A nanobody against a charged surface of a RidA family protein

The nanobody covered a highly charged surface of its target, a RidA family protein. A loop near the start of the chain set an aspartate among arginines, a second loop was rich in acidic residues, and a helical patch mixed charged side chains with hydrophobic ones. All structures and binding effects described here were computed rather than measured.

Target sequence: MRRTVSTDRAPRPVGQYSQAIVAGGFVFVSGQLGIDPDTGELEDGVARQVERALLNVKAILEAAGSSLDRVVKVTAFLASSELYAEFNEAYSRFFGRDPPARSVAFCSLPRGALVEVEAIALARV

Starting nanobody: EVQLLESGGGEVQPGGSLRLSCAASGFTFSTFGMSWYRQAPGKQREWVSVINTKGNTGYAESVKGRFTISRDNAKNTLYLQMSSLRAEDTAVYYCTSRRSDKKDILKKIEYWGQGTLVTVKP

Predicted structure:
Amino acid sequence: MRRTVSTDRAPRPVGQYSQAIVAGGFVFVSGQLGIDPDTGELEDGVARQVERALLNVKAILEAAGSSLDRVVKVTAFLASSELYAEFNEAYSRFFGRDPPARSVAFCSLPRGALVEVEAIALARV
Amino acid sequence: EVQLLESGGGEVQPGGSLRLSCAASGFTFSTFGMSWYRQAPGKQREWVSVINTKGNTGYAESVKGRFTISRDNAKNTLYLQMSSLRAEDTAVYYCTSRRSDKKDILKKIEYWGQGTLVTVKP
């Protein structure tokens, strides 16, 4: 059984996908750009884009009945390797002493974005 | 003083239509994302529809194809056109406005109206 998650607190999907799916005891959050859901504008700079992307992930998780502290896996995509240090600095402010597993890949991103983040979290208790 | 004043609620038969309005004052309307929420008796408040500052819209699955959100920035007014109304649409409908603080995107500015009652009767 699967459940679709939808919230106005994160950017609306611009294609054929859901903000997240709940299935098998997990929440699968689609890749989030550093886009402000209220304006549709990309934040300026990698640090602010990381913050916004993780705030979007947080909002989707909360709509699913989950939370950032229940995230078990993060996959991040960066526009270039030179952004890695700034990404890590901003990212670390969102995950504390027991961080999730993480992968980072470098690739082209849409809309001139510098970062995209997807997450897998445990579903509600 | 910030105000969001909803109007247009009332009683309607199943299959009927209503148009809700939300008049905004006390803030720069065009820079805020706008949403409708509703709360049925004994239930939690739920999101209904959203329109961002660029005019892009989103809808809860339960209302897609039946409700249309729009905004008129010149009149500082948000609208919700409701059609094909059903008993489960009975609720108090709330207008909301939201944006991030310009200096700290972790802070949000959010305003709520008092609500307008929509009753769908047999």

Residues are numbered sequentially along each chain, not by an antibody scheme. Every swap was made in the binder, on the best design so far, called the baseline.

Trial 1 made T53R+I105L. In CDR2, T53 had shared a backbone hydrogen bond with target D38 and rested on T39, while I105 in CDR3 had lain against target E43, E51, R52 and L55. Computed binding went down. The complex could not be modelled reliably, and neither swap could be singled out.

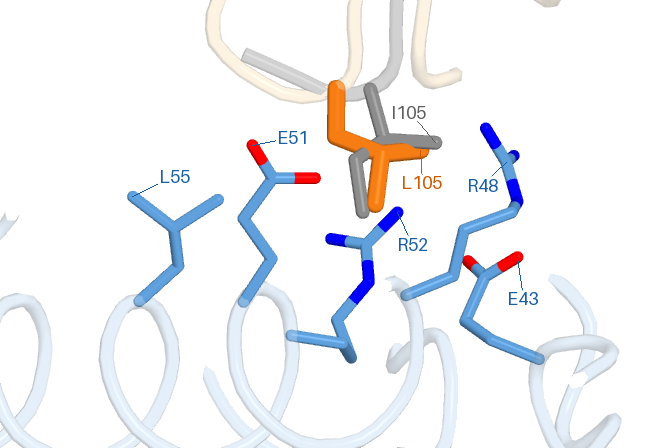
The I105L site is shown with target E43, R48, E51, R52 and L55, with the old side chain gray, the new one orange and the target blue. Dashes in these pictures mark polar contacts in a single prediction; the description keeps to bonds found in a majority of the models.

Trial 2, S35K, replaced a CDR1 serine that hydrogen-bonded to target D8. The swap was expected to hurt. No dependable pose emerged, but lysine may have been too long for the space, despite a charge complementary to D8.

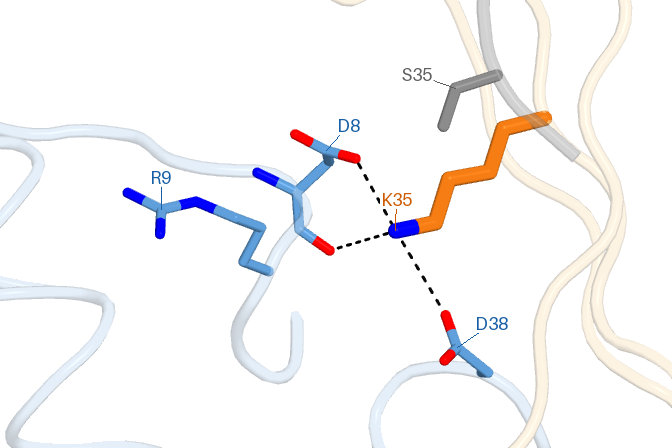
S35K is shown beside target D8, R9 and D38.

Trial 3 made R99K+S100W in CDR3, where R99 had grazed target D38 and S100 had hydrogen-bonded to target R52. The variant was expected to be a weaker binder. Its placement was uncertain; tryptophan might have crowded a small polar site, though R99K could also have contributed.

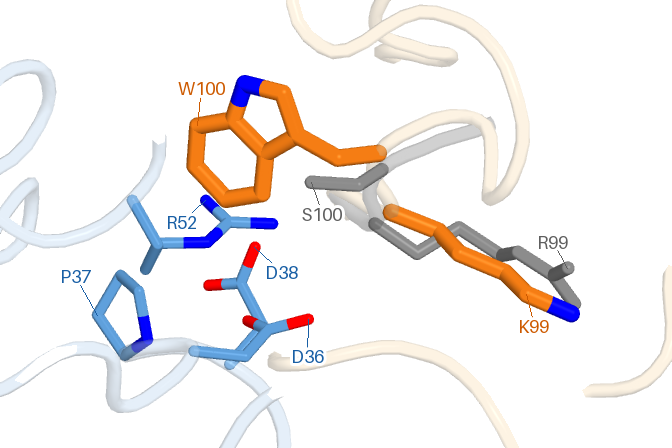
R99K+S100W is laid onto the baseline pose near target D36, P37, D38 and R52.

Trial 4, S100M, changed only the serine bonded to target R52. Computed binding fell. The model gave no trustworthy contacts, but methionine is longer and lacks a hydroxyl, which suggested a preference for a small hydrogen-bonding residue.

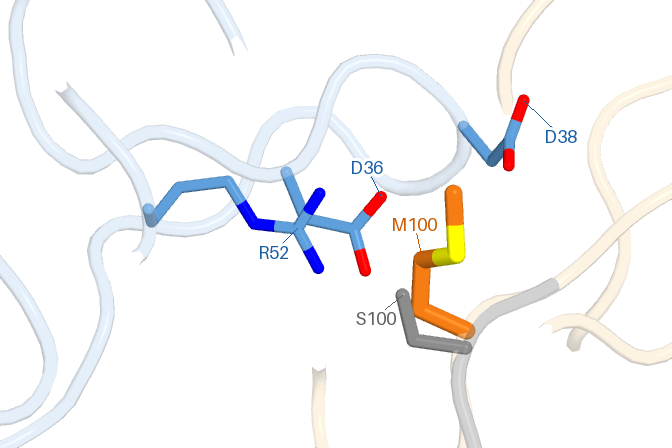
S100M is shown with target D36, D38 and R52.

Trial 5, G33N+S100R, altered that serine again, along with a CDR1 glycine that brushed target D38. The pair was expected to hurt, and the pose was unresolved. Arginine could have been repelled by target R52, or either larger residue could have lacked room.

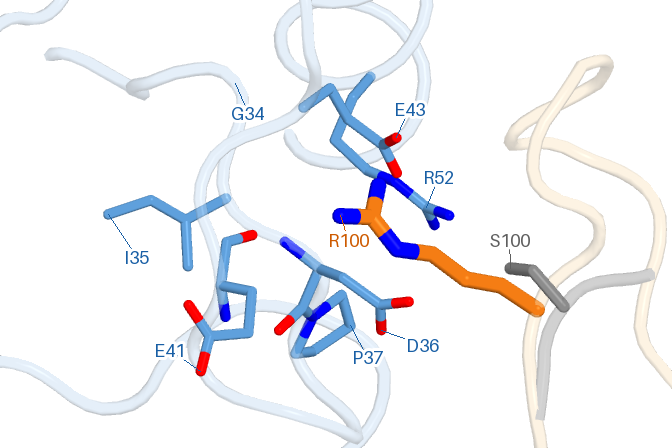
S100R is overlaid on the baseline pose near target D36, P37, E41, E43 and R52.

Trial 6, T53R+I105P, returned to the threonine on target D38 and T39 and the isoleucine on the helical patch. Computed binding dropped, with no reliable arrangement of the chains. T53R had now appeared in two unfavorable pairs, but without being isolated.

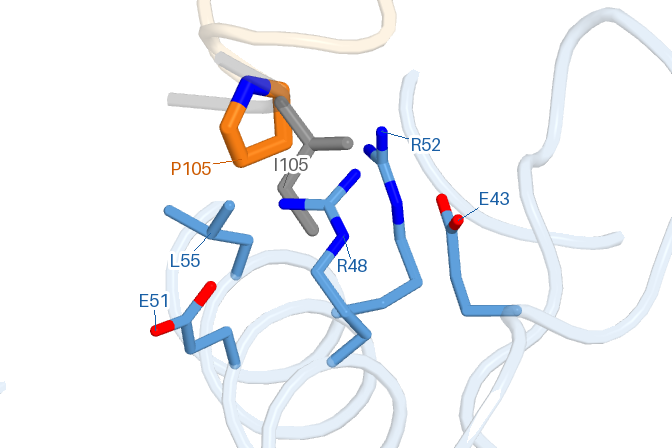
I105P is shown facing target E43, R48, E51, R52 and L55.

Trial 7 made T53L+K54G. Next to the T53 contacts, K54 had hydrogen-bonded to the backbone of target G40 and formed a salt bridge with E41. A weaker binder was predicted, so the starting design remained the baseline. The pose was uncertain, though losing the lysine's charge beside an acidic loop was a plausible cost.

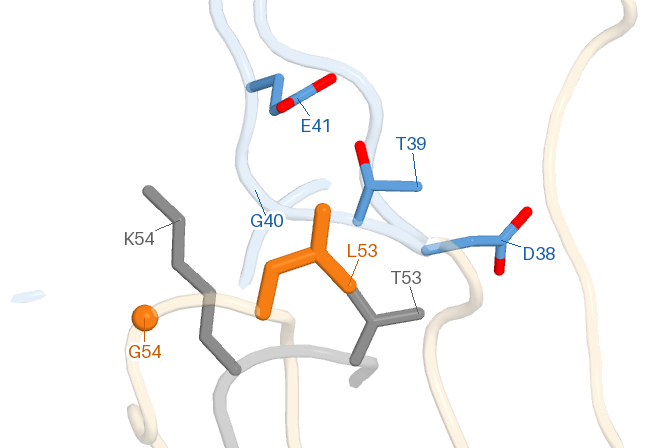
T53L+K54G is shown along target D38, T39, G40 and E41.

Trial 8 made V50N+N56E in CDR2. V50 had leaned on target D8 and R12, whereas N56 had no lasting contact. Computed binding went up sharply, and the variant became the baseline. N50 stayed against D8, and E56 just reached target G40. Elsewhere, binder K108 gained a salt bridge with target D38 and traded the like-charged neighbor R9 for R52. Better charge pairing may have helped, but the gain could not be assigned to either swap.

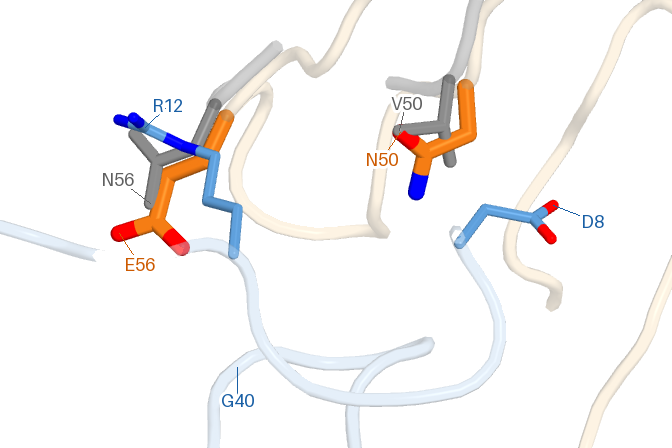
V50N+N56E is shown with target D8, R12 and G40.

Trial 9 made N50V+T53I. N50 had touched target D8, and T53 had hydrogen-bonded to the backbones of target D38 and T39. The result was expected to be a much weaker binder. V50 still met D8, and I53 kept the D38 bond and T39 packing, but the T39 hydrogen bond and the binder's K108 salt bridge disappeared. Framework Y37 gained contacts with target D8 and R9. Removal of the threonine hydroxyl was one possible cause of the decline.

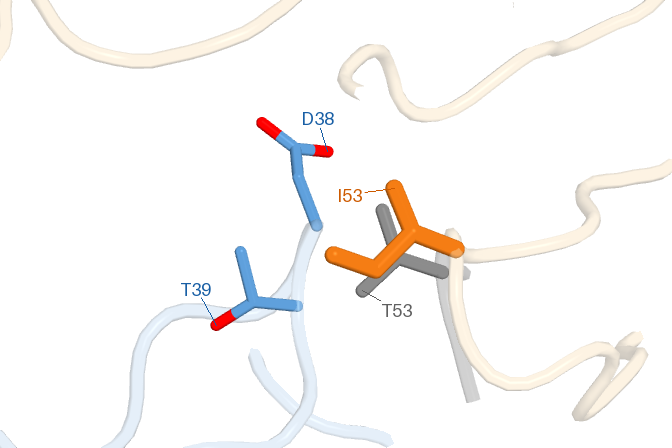
T53I is shown against target D38 and T39.

Trial 10, I109T, changed a CDR3 residue with no persistent target contact. It was expected to help and was carried forward. T109 also stayed clear of the target. Binder Y37 settled against target D8 and K102 gained a backbone hydrogen bond to target R48, while the bond from T53 to target T39 and the K108 salt bridge were lost. The effect may have been indirect, through the shape of CDR3.

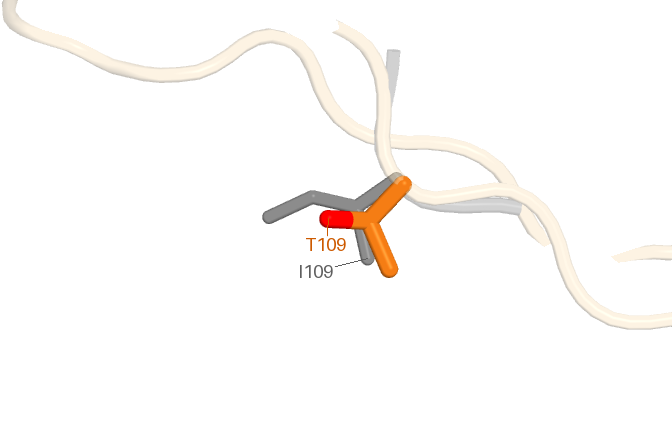
I109T is shown with no target residue near enough to draw.

Trial 11 made N50D+T57S, where N50 had rested on target D8 and T57 had made a backbone hydrogen bond to target R12. Computed binding declined. D50 put a negative charge against D8, and S57 had no steady contact, so repulsion, the lost bond or both could have been responsible.

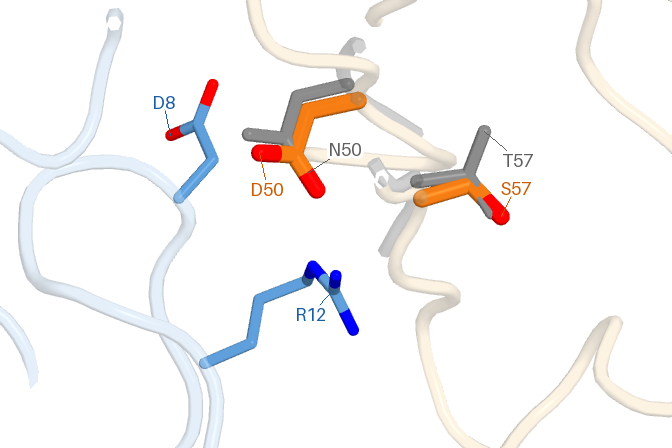
N50D+T57S is shown near target D8 and R12.

Trial 12 applied I105P alone, at a residue then lying against target E51, R52 and L55. This was expected to hurt. Proline touched target R48 instead, and binder K103 gained a backbone hydrogen bond to that arginine. The short, rigid ring probably could not cover the helix as isoleucine had.

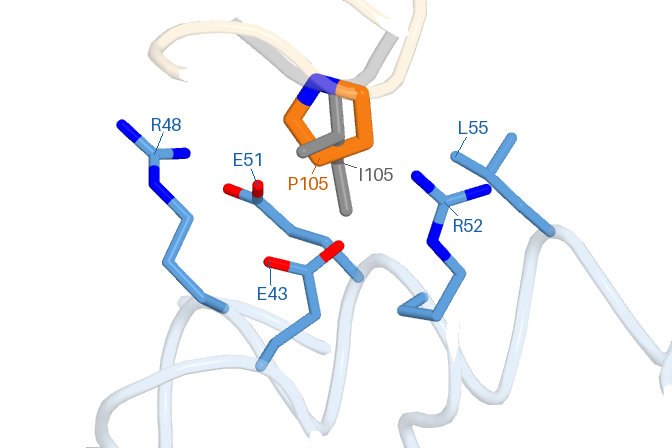
I105P is shown among target E43, R48, E51, R52 and L55.

Trial 13 made F32Y+N50V. F32 in CDR1 had no regular target contact, and N50 had sat against target D8. The variant was expected to be a stronger binder and became the baseline. Y32 remained off the target and the restored valine still touched D8, so the contacts did not explain the gain.

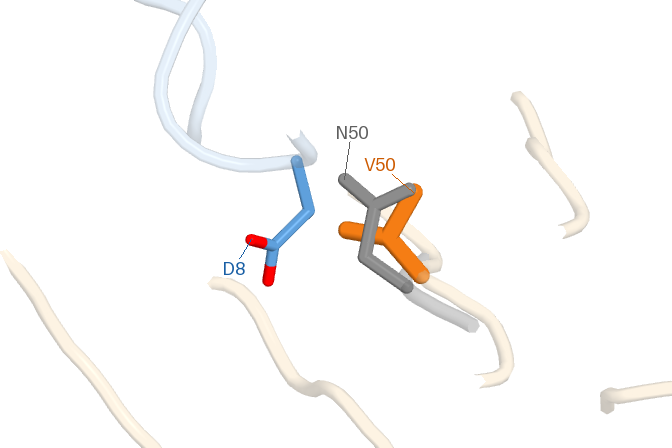
N50V is shown next to target D8.

Trial 14, E56Y, replaced a glutamate that skimmed target R12 and G40. Computed binding went down steeply. Tyrosine found no stable contact, binder N52 came away from target T39, and K54 lost its hydrogen bond to target G40. Glutamate may have helped position CDR2, perhaps through attraction to R12, or the aromatic ring may have disturbed the loop.

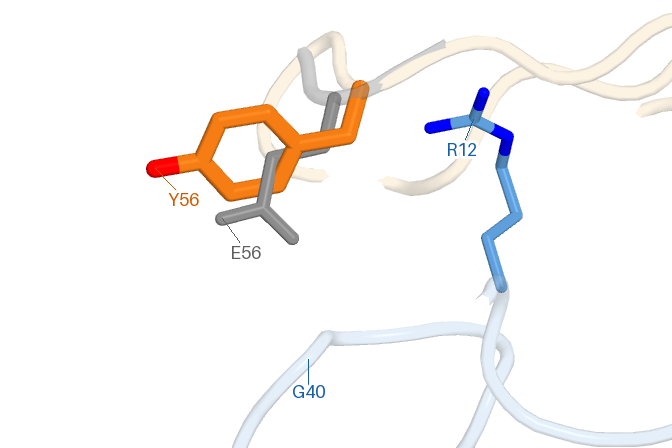
E56Y is shown with target R12 and G40.

Trial 15 made V50A+N52D, at residues that had pressed on target D8 and on D38 and T39, respectively. The pair was expected to hurt badly. A50 only grazed target D8 and R12, while D52 retained the asparagine's contacts. Thinner packing and an added negative charge on an acidic loop were both plausible costs.

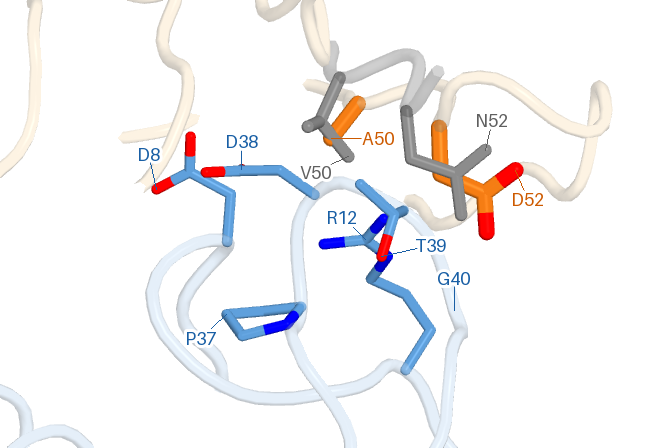
V50A+N52D is shown with target D8, R12 and P37 through G40.

Trial 16, S35A, removed the hydroxyl bonded to target D8. Computed binding was about unchanged, and the baseline was kept. Alanine made only faint contact with D8, and binder R98 no longer lay against target R9. Taken with S35K, this suggested that small size mattered more than the hydrogen bond.

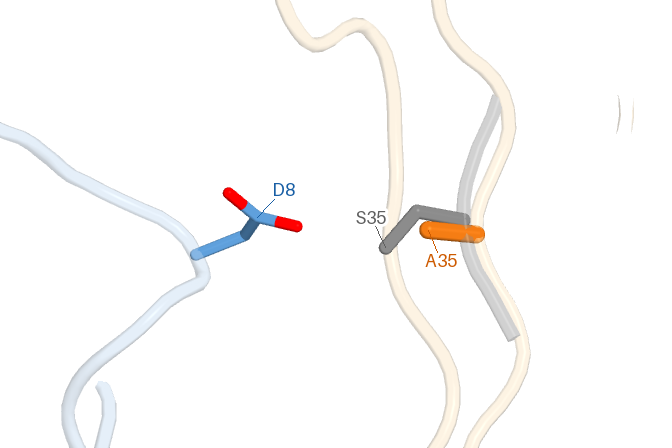
S35A is shown beside target D8.

Trial 17 made R98L+L106I in CDR3. R98 had formed salt bridges with target D8 and D38, bonded to the D8 backbone and lain against R9; L106 had covered target L55 and F94. A far weaker binder was predicted, without a credible pose. Losing the arginine's link between the target loops was a likely cause, although the altered branching at 106 could also have mattered.

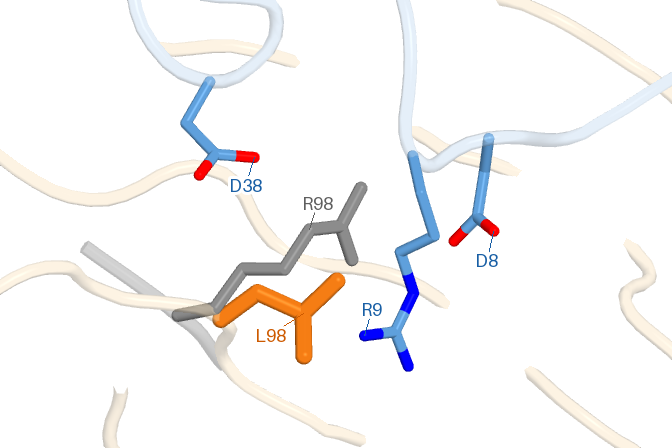
R98L is superimposed on the baseline pose with target D8, R9 and D38.

The best design was that of trial 13. It differed from the start by F32Y+N56E+I109T, had a confidently modelled interface and was expected to be a much stronger binder.

Final nanobody: EVQLLESGGGEVQPGGSLRLSCAASGFTFSTYGMSWYRQAPGKQREWVSVINTKGETGYAESVKGRFTISRDNAKNTLYLQMSSLRAEDTAVYYCTSRRSDKKDILKKTEYWGQGTLVTVKP

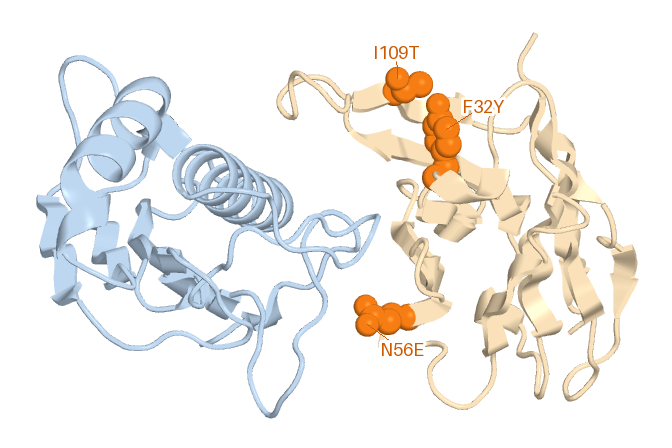
The final complex is shown with the target pale blue, the binder pale orange and the side chains that differ from the start as orange spheres.

The predictions favored a binder that held both target loops and the helical patch together. Binder R98 bridged target D8 and D38, with Y37, W47 and V50 around D8 and E110 paired with target R9. The acidic loop was met by neutral N52, T53 and positive K54. On the helical patch, small polar S100 bonded to target R52, and hydrophobic I105 and L106 covered target L55. At the margins, glutamate was preferred to tyrosine at 56 and threonine to isoleucine at 109, while position 35 accepted serine or alanine. The predictions argued against lysine at 35, large residues at 100 and proline at 105. Less certainly, because those swaps came in pairs, they also disfavored aspartate at 50 or 52 and replacement of T53, K54 or R98.